Nanobody variants against a zinc-binding protein from Bacteroidia

The starting design is a nanobody that rests against a largely helical patch of its target, a zinc-binding protein from Bacteroidia, mainly through its CDR2 and CDR3 loops. All structures and outcomes here are computed predictions, and none has been measured.

Target sequence: MEAKLSGCDKKSVKVVFACSGTADVGELSDLVARKLQKKMKVQMKCLASVGAGVPEMIDSIRGAKILVIDGCSKDCGKLILCKNEISDFTHLRLTELGYTKGATLADAHNVDAVYEVASALL

Starting nanobody, numbered sequentially along the chain: QVQLVESGGGLVQAGGSLRLSCAVSGRTSNIFLSGWFRQAPGKEREFVATIIGRSGLTLYADSVKGRFTISRDTAKNMVFLQMNSLKIEDTALYYCAVSTTVDPRILFRPEGYEYWGQGTQVTVSS

This is the structural model for those sequences.
């Protein structure tokens, strides 16, 4: 069932997780995820439910096309998914896009720029 | 100073495959962004694919998703574009481009890239 770009019926379901954290880049990741849900056919899901191992959440995202947005190199969102045996996802770390923890406004301008990148990953 | 040389273009039938290569030389240690653009006659240079940062995050134009794959070999300073299931509308001059910086506002635009190759022609026939 696997192709270079996965071809599963459930792959039409698109999910985004954001690790909000306490930093400005965490706020930016959260706002981008919310914009993805508002503007695209993408469901923003609760990362905390994955972290808690909630079976219904884990089952609901298995096989979906998943984007995980982390603000910085701590990669909390990525780690949470990996610890729950979910490894088939795209990971976007905002500091790789030139944003600096502690010096990043989570304003509409930056949200729009990151949204364009995130939407291209889905 | 950075120099880029593309190769691997040519004539291919629709449905076929080509692999483009880009040899990057000069001051390559600070390159953070590597990508491919293309330009068909009478059209603006358009984004095809890019690979970003040490993580190697890849992004694709919608028109090529699922058919093209960008990759790199940092030890050899090479960037690649594997092009499968080629269509007539993929006919264009393909450019390799790199940058030492990333600005997400212009990541999909030529203005986001500092150094450019001369291009390699890809012609897809029916």
């Amino acid at each position: 069932m696997e192709a270079k770009l996965s071809g599963c019926d459930k792959k039409s379901v698109k999910v985004v997780f954001a690790c909000s954290g306490t930093a400005d880049v965490g706020e930016l990741s959260d706002l981008v995820a919310r914009k993805l849900q508002k503007k695209m056919k993408v469901q923003m899901k609760c990362l905390a439910s994955v972290g808690a191992g909630v079976p219904e959440m884990i089952d609901s995202i298995r096989g979906a096309k998943i984007l995980v947005i982390d603000g910085c190199s701590k990669d909390c969102g990525k780690l949470i998914l990996c610890k729950n045996e979910i490894s088939d996802f795209t990971h976007l770390r905002l500091t790789e896009l030139g944003y600096t923890k502690g010096a990043t406004l989570a304003d509409a301008h930056n949200v729009d720029a990151v949204y364009e990148v995130a939407s291209a990953l889905l | 100073q950075v120099q880029l040389v593309e190769s691997g273009g040519g004539l291919v039938q629709a449905g076929g495959s080509l692999r483009l290569s880009c040899a990057v030389s000069g001051r390559t240690s600070n390159i953070f962004l590597s990508g491919w653009f293309r330009q068909a006659p009478g059209k603006e240079r358009e984004f095809v694919a890019t690979i970003i940062g040490r993580s190697g995050l890849t992004l694709y134009a919608d028109s090529v998703k699922g058919r093209f794959t960008i990759s790199r070999d940092t030890a050899k300073n090479m960037v690649f574009l594997q092009m499968n299931s080629l269509k007539i509308e993929d006919t264009a001059l393909y450019y390799c481009a790199v940058s030492t910086t990333v600005d997400p506002r212009i990541l999909f635009r030529p203005e986001g890239y500092e150094y450019w190759g001369q291009g390699t022609q890809v012609t897809v026939s029916s």

In CDR2, L57 lies against target L121, L59 covers target V117 and L121, and R54 makes a backbone hydrogen bond to target E96, which F32 of CDR1 also touches. In CDR3, V102 meets target L97, P104 meets target Y99 and A113, R105 engages target H109 and A113, and F108 rests on target A120. Framework K65 hydrogen-bonds to that alanine's backbone. Below, residues belong to the nanobody unless marked as the target's.

What does F32N/P104Y do to the starting design? It is predicted to diminish binding greatly. No reliable pose emerges, so the new contacts are unknown. Losing the ring against target E96 could matter, as could placing bulky tyrosine where proline fits against target Y99 and A113.

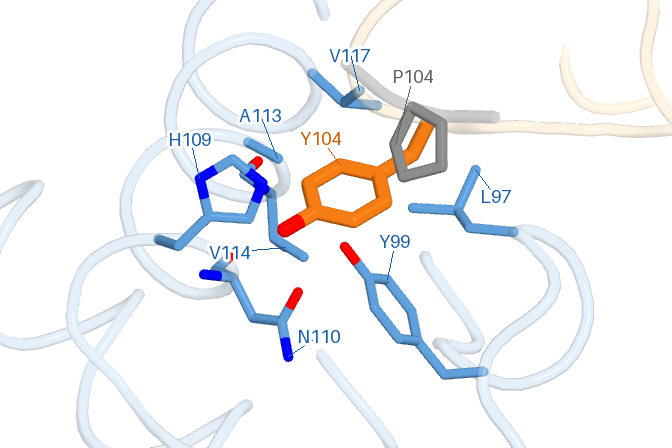
P104Y is overlaid on the earlier pose near target L97, Y99 and A113, with the old side chain gray, the new one orange and target residues blue. Only one of the repeated predictions is pictured each time, with dashes for its possible hydrogen bonds; some don't hold up in repeat predictions, and the text doesn't count them.

How does T58K/E114Q compare with the start? This variant is predicted to boost binding greatly and becomes the current lead. Position 58 only grazes target L121 before and after, position 114 has no lasting contact, and R105 loses its hold on target H109. The contacts do not explain the gain.

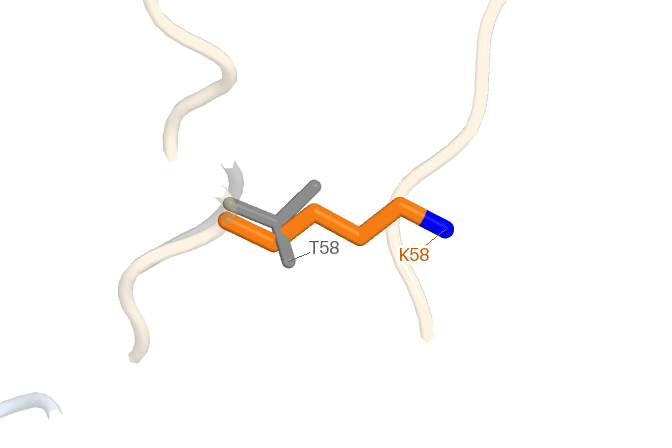
T58K is shown, with no target residue near enough to draw.

What happens when G53N/L57Y is added? The pair is predicted to destabilize the complex severely, and the nanobody cannot be placed with confidence. Glycine, at the edge of target E96, may allow a loop shape that larger residues resist, or tyrosine may fit target L121 less well than leucine.

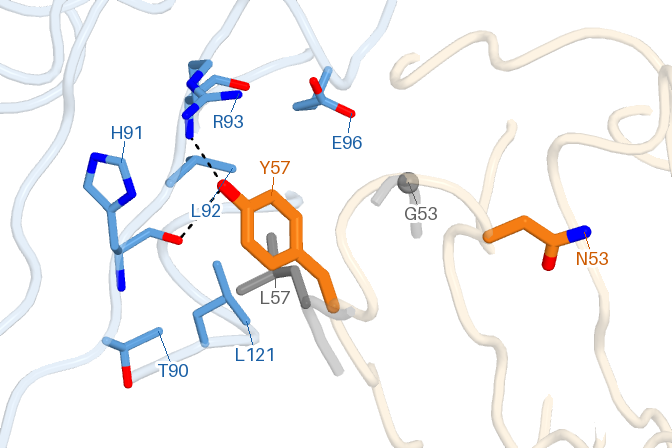
L57Y and G53N appear near target H91, R93, E96 and L121.

How does I52L/S55E fare? It is predicted to be advantageous, and both replacements are kept. L52 settles against target E96 and L97, which isoleucine only brushed. E55 gives up serine's side-chain hydrogen bond to target E96 but keeps the backbone one, adding salt bridges to target K78 and R93 and a hydrogen bond to target H91. Together these gains seem to outweigh the nearby negative charges of target D75 and E96.

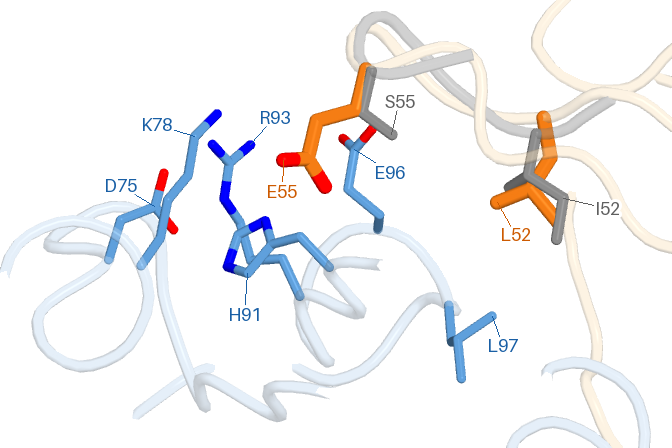
S55E and I52L are shown with target D75, K78, H91, R93, E96 and L97.

What follows from E55R/P110E? Binding is predicted to diminish. Arginine pairs with target E96 and still bonds to target H91, but it puts positive charge beside target K78 and R93, glutamate's former partners. L52 and R54 also lose contacts with target E96. Position 110 has no steady contact either way, so the charge reversal is the likelier cause.

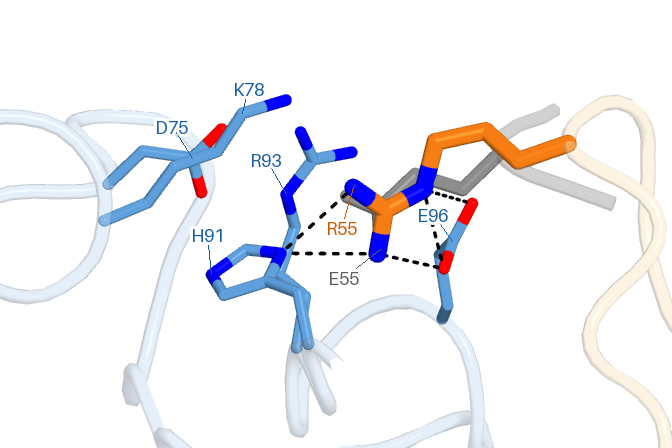
E55R is drawn among target D75, K78, H91, R93 and E96.

What is the effect of E55S/P104Y? It is predicted to be highly damaging. Serine merely touches target E96, forfeiting both salt bridges and the bond to target H91. Tyrosine bonds to the backbone of target L97 and reaches target V117, but loses proline's contact with target Y99. F32 and L52 lose their packing too, suggesting that the interface shifts.

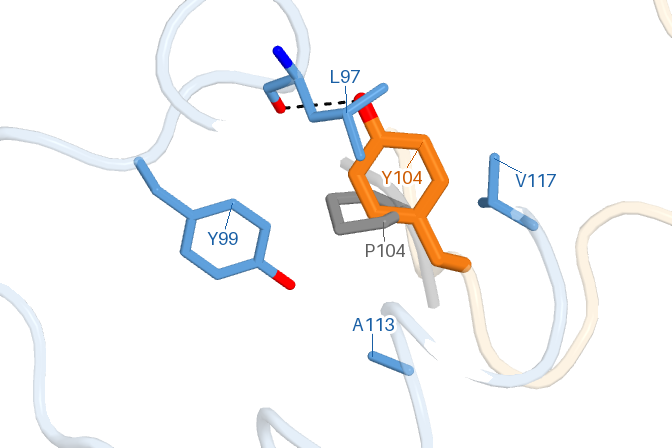
P104Y is seen beside target L97, Y99, A113 and V117.

How does the current lead respond to F32H/R54S? The pair is predicted to stabilize the complex and is carried forward. H32 gives up phenylalanine's contact with target E96. S54 keeps the backbone bond to that glutamate and adds hydrogen bonds to target R93 and E96, while L107 comes to rest on target V117. A small hydroxyl plausibly suits this spot better than a long, positive side chain near target R93.

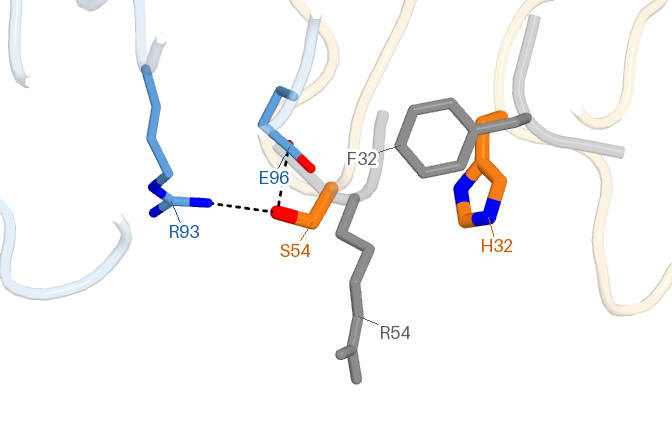
R54S and F32H are shown with target R93 and E96.

What does V102G/F108K bring? It is predicted to diminish binding sharply. Glycine has no side chain to cover target L97, and lysine only skims target A120, whereas phenylalanine in the current lead lies on target V117. L59 and L107 each lose a contact as well. The loss of nonpolar packing probably explains the result, though the two replacements cannot be separated.

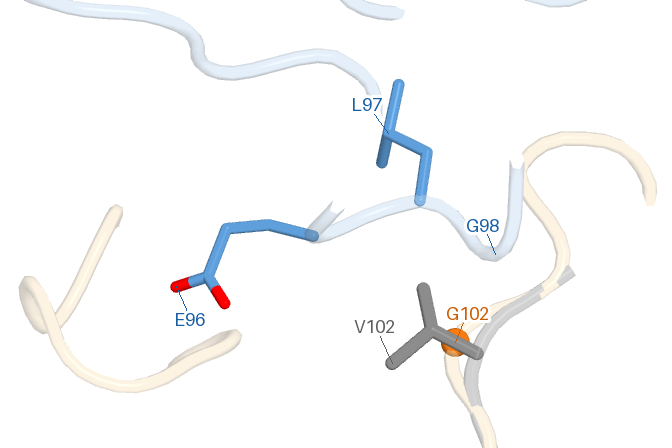
V102G appears next to target E96, L97 and G98.

Where does L52V/S54R leave the complex? It is predicted to destabilize it. The shorter valine hardly reaches target L97, and arginine loses serine's side-chain bonds to target R93 and E96. The salt bridge from E55 to target K78 also disappears, as does the contact of L107 with target V117.

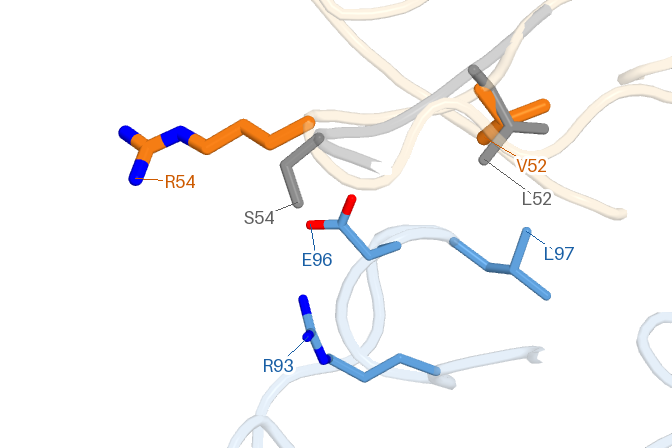
S54R and L52V are drawn with target R93, E96 and L97.

What about K58V/V102K? This variant is predicted to be very damaging. Position 58 stays at the fringe of target L121, while K102 leaves target L97 for target G98. A charged side chain is probably a poor substitute for valine against that leucine, although removing K58 may contribute.

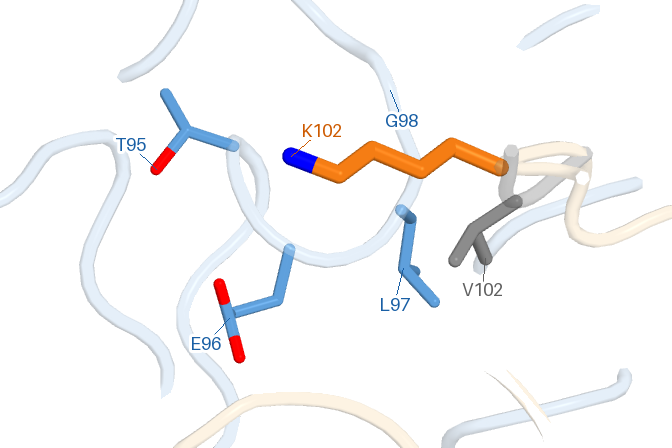
V102K is shown along target T95, E96, L97 and G98.

How does K58W/P104S perform? It is predicted to destabilize the complex greatly. Tryptophan, like lysine, scarcely meets target L121. S104 bonds to target Y99 and the backbone of target L97, yet loses proline's packing against target Y99 and A113, and S54 loses all its hydrogen bonds to the target. New polar contacts apparently do not make up for the compact, rigid ring.

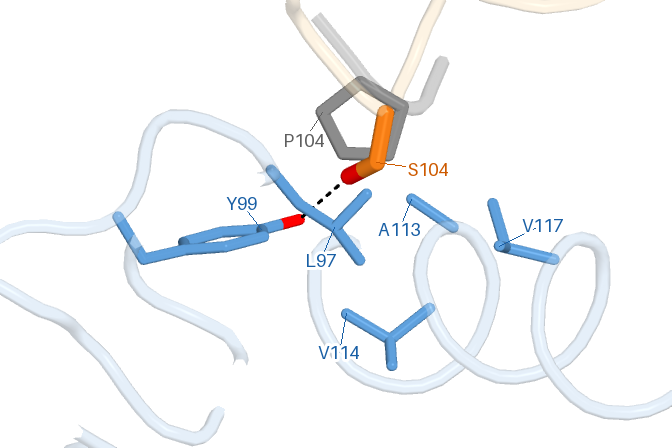
P104S is pictured with target L97, Y99, A113, V114 and V117.

What comes of E55Y/L107I? The pair is predicted to diminish binding. Tyrosine bonds to the backbone of target H91 and R93 and lies against target R93 and E96, but being neutral it cannot keep the salt bridge to target K78. Isoleucine at 107 largely withdraws from target V117. Either loss could account for the decline.

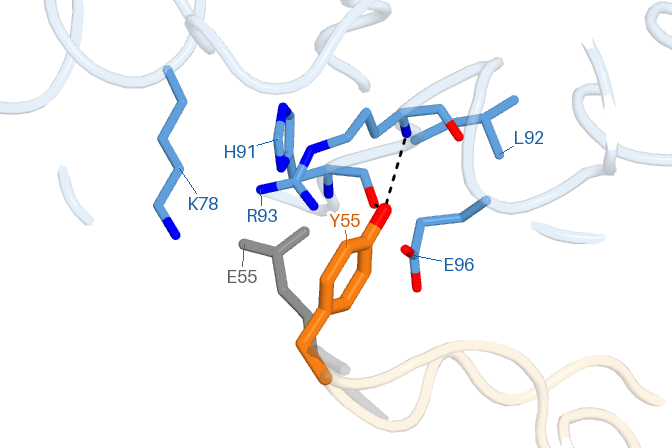
E55Y is shown near target K78, H91, R93 and E96.

What does L52V/E55R change? It is predicted to be damaging. Valine again falls short of target L97. Arginine again pairs with target E96 while sitting near the positive target K78 and R93, and S54 loses two hydrogen bonds. This mixed-charge patch seems to prefer an acid at position 55.

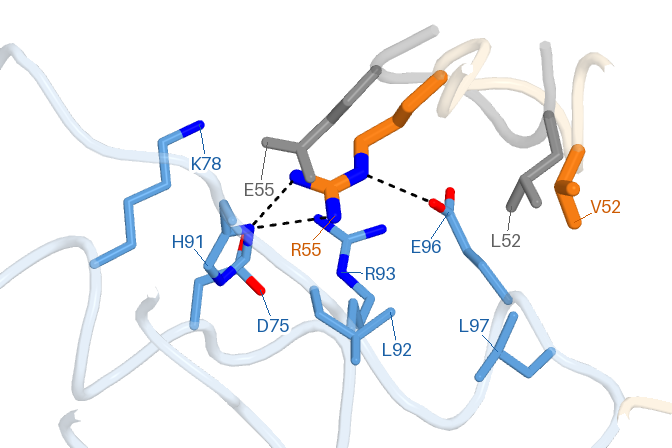
E55R and L52V appear with target K78, H91, R93, E96 and L97.

How does G53R/P104L turn out? It is predicted to diminish binding drastically, leaving no dependable pose to inspect. The glycine near target E96 and the proline on target L97, Y99 and A113 both have unusual backbone preferences, so either replacement might distort a loop as well as crowd the interface.

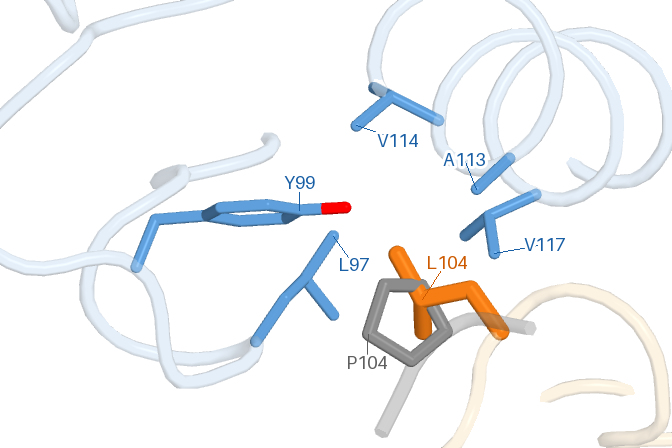
P104L is drawn near target L97, Y99, A113 and V117.

What results from V102W/D103V? The variant is predicted to destabilize the complex severely, and its placement is uncertain. Tryptophan may be too large for valine's place on target L97. D103 hardly contacts that leucine, but it could help to shape CDR3.

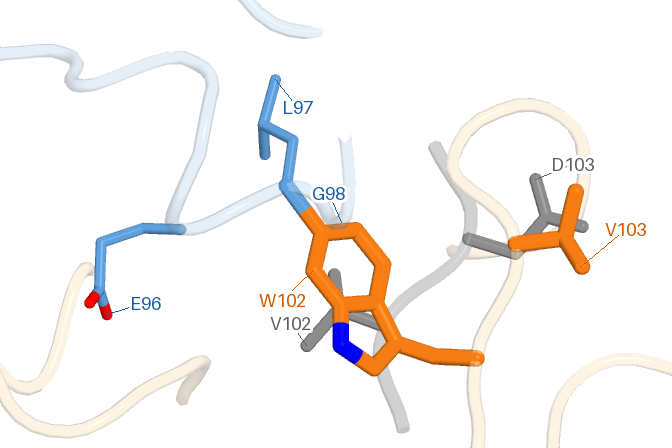
V102W and D103V are shown beside target E96, L97 and G98.

How does L52I/S54R compare with the current lead? It is predicted to diminish binding. Isoleucine preserves the contact with target L97, but arginine again lacks serine's side-chain bonds to target R93 and E96. Once more E55 parts from target K78 and L107 from target V117. The repeated pattern points to position 54, although no variant changes it alone.

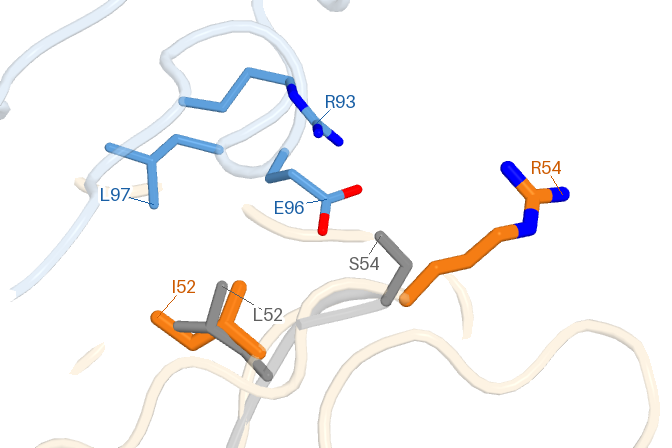
S54R and L52I appear with target R93, E96 and L97.

The best design overall carries F32H/I52L/R54S/S55E/T58K/E114Q, a combination predicted to boost binding greatly over the start, with a confidently modelled interface.

Its sequence is: QVQLVESGGGLVQAGGSLRLSCAVSGRTSNIHLSGWFRQAPGKEREFVATILGSEGLKLYADSVKGRFTISRDTAKNMVFLQMNSLKIEDTALYYCAVSTTVDPRILFRPEGYQYWGQGTQVTVSS

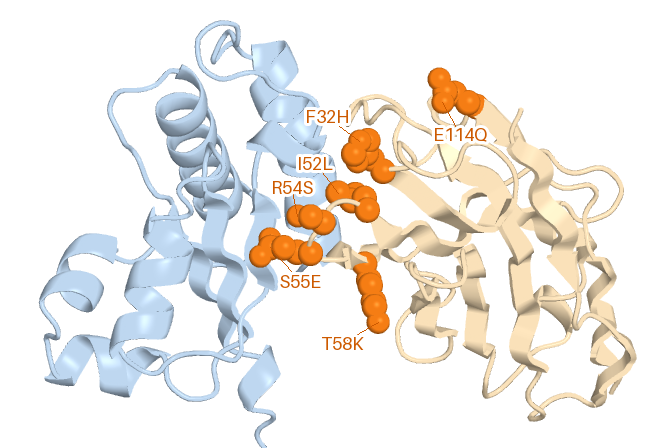
The whole final complex is shown with the target pale blue, the binder pale orange and side chains that differ from the start as orange spheres.

Against this target, the predictions favor a polar grip beside a nonpolar surface. The grip comes from a small hydroxyl at 54, bonding to target R93 and E96, and an acid at 55, facing target K78 and H91. For the surface, they favor leucine at 52 and valine at 102 on target L97, proline at 104 against target L97, Y99 and A113, and hydrophobic L57, L59, L107 and F108 along the helix bearing target V117, A120 and L121. K65 adds a bond to that helix's backbone, and K58 with Q114 is favored for reasons the contacts do not reveal.

Because replacements came in pairs, single-position preferences remain inferences. With that caution, the predictions favor keeping glycine at 53 and proline at 104, and avoiding arginine at 54 or 55, a shorter side chain at 52, and a tiny, charged or bulky residue at 102.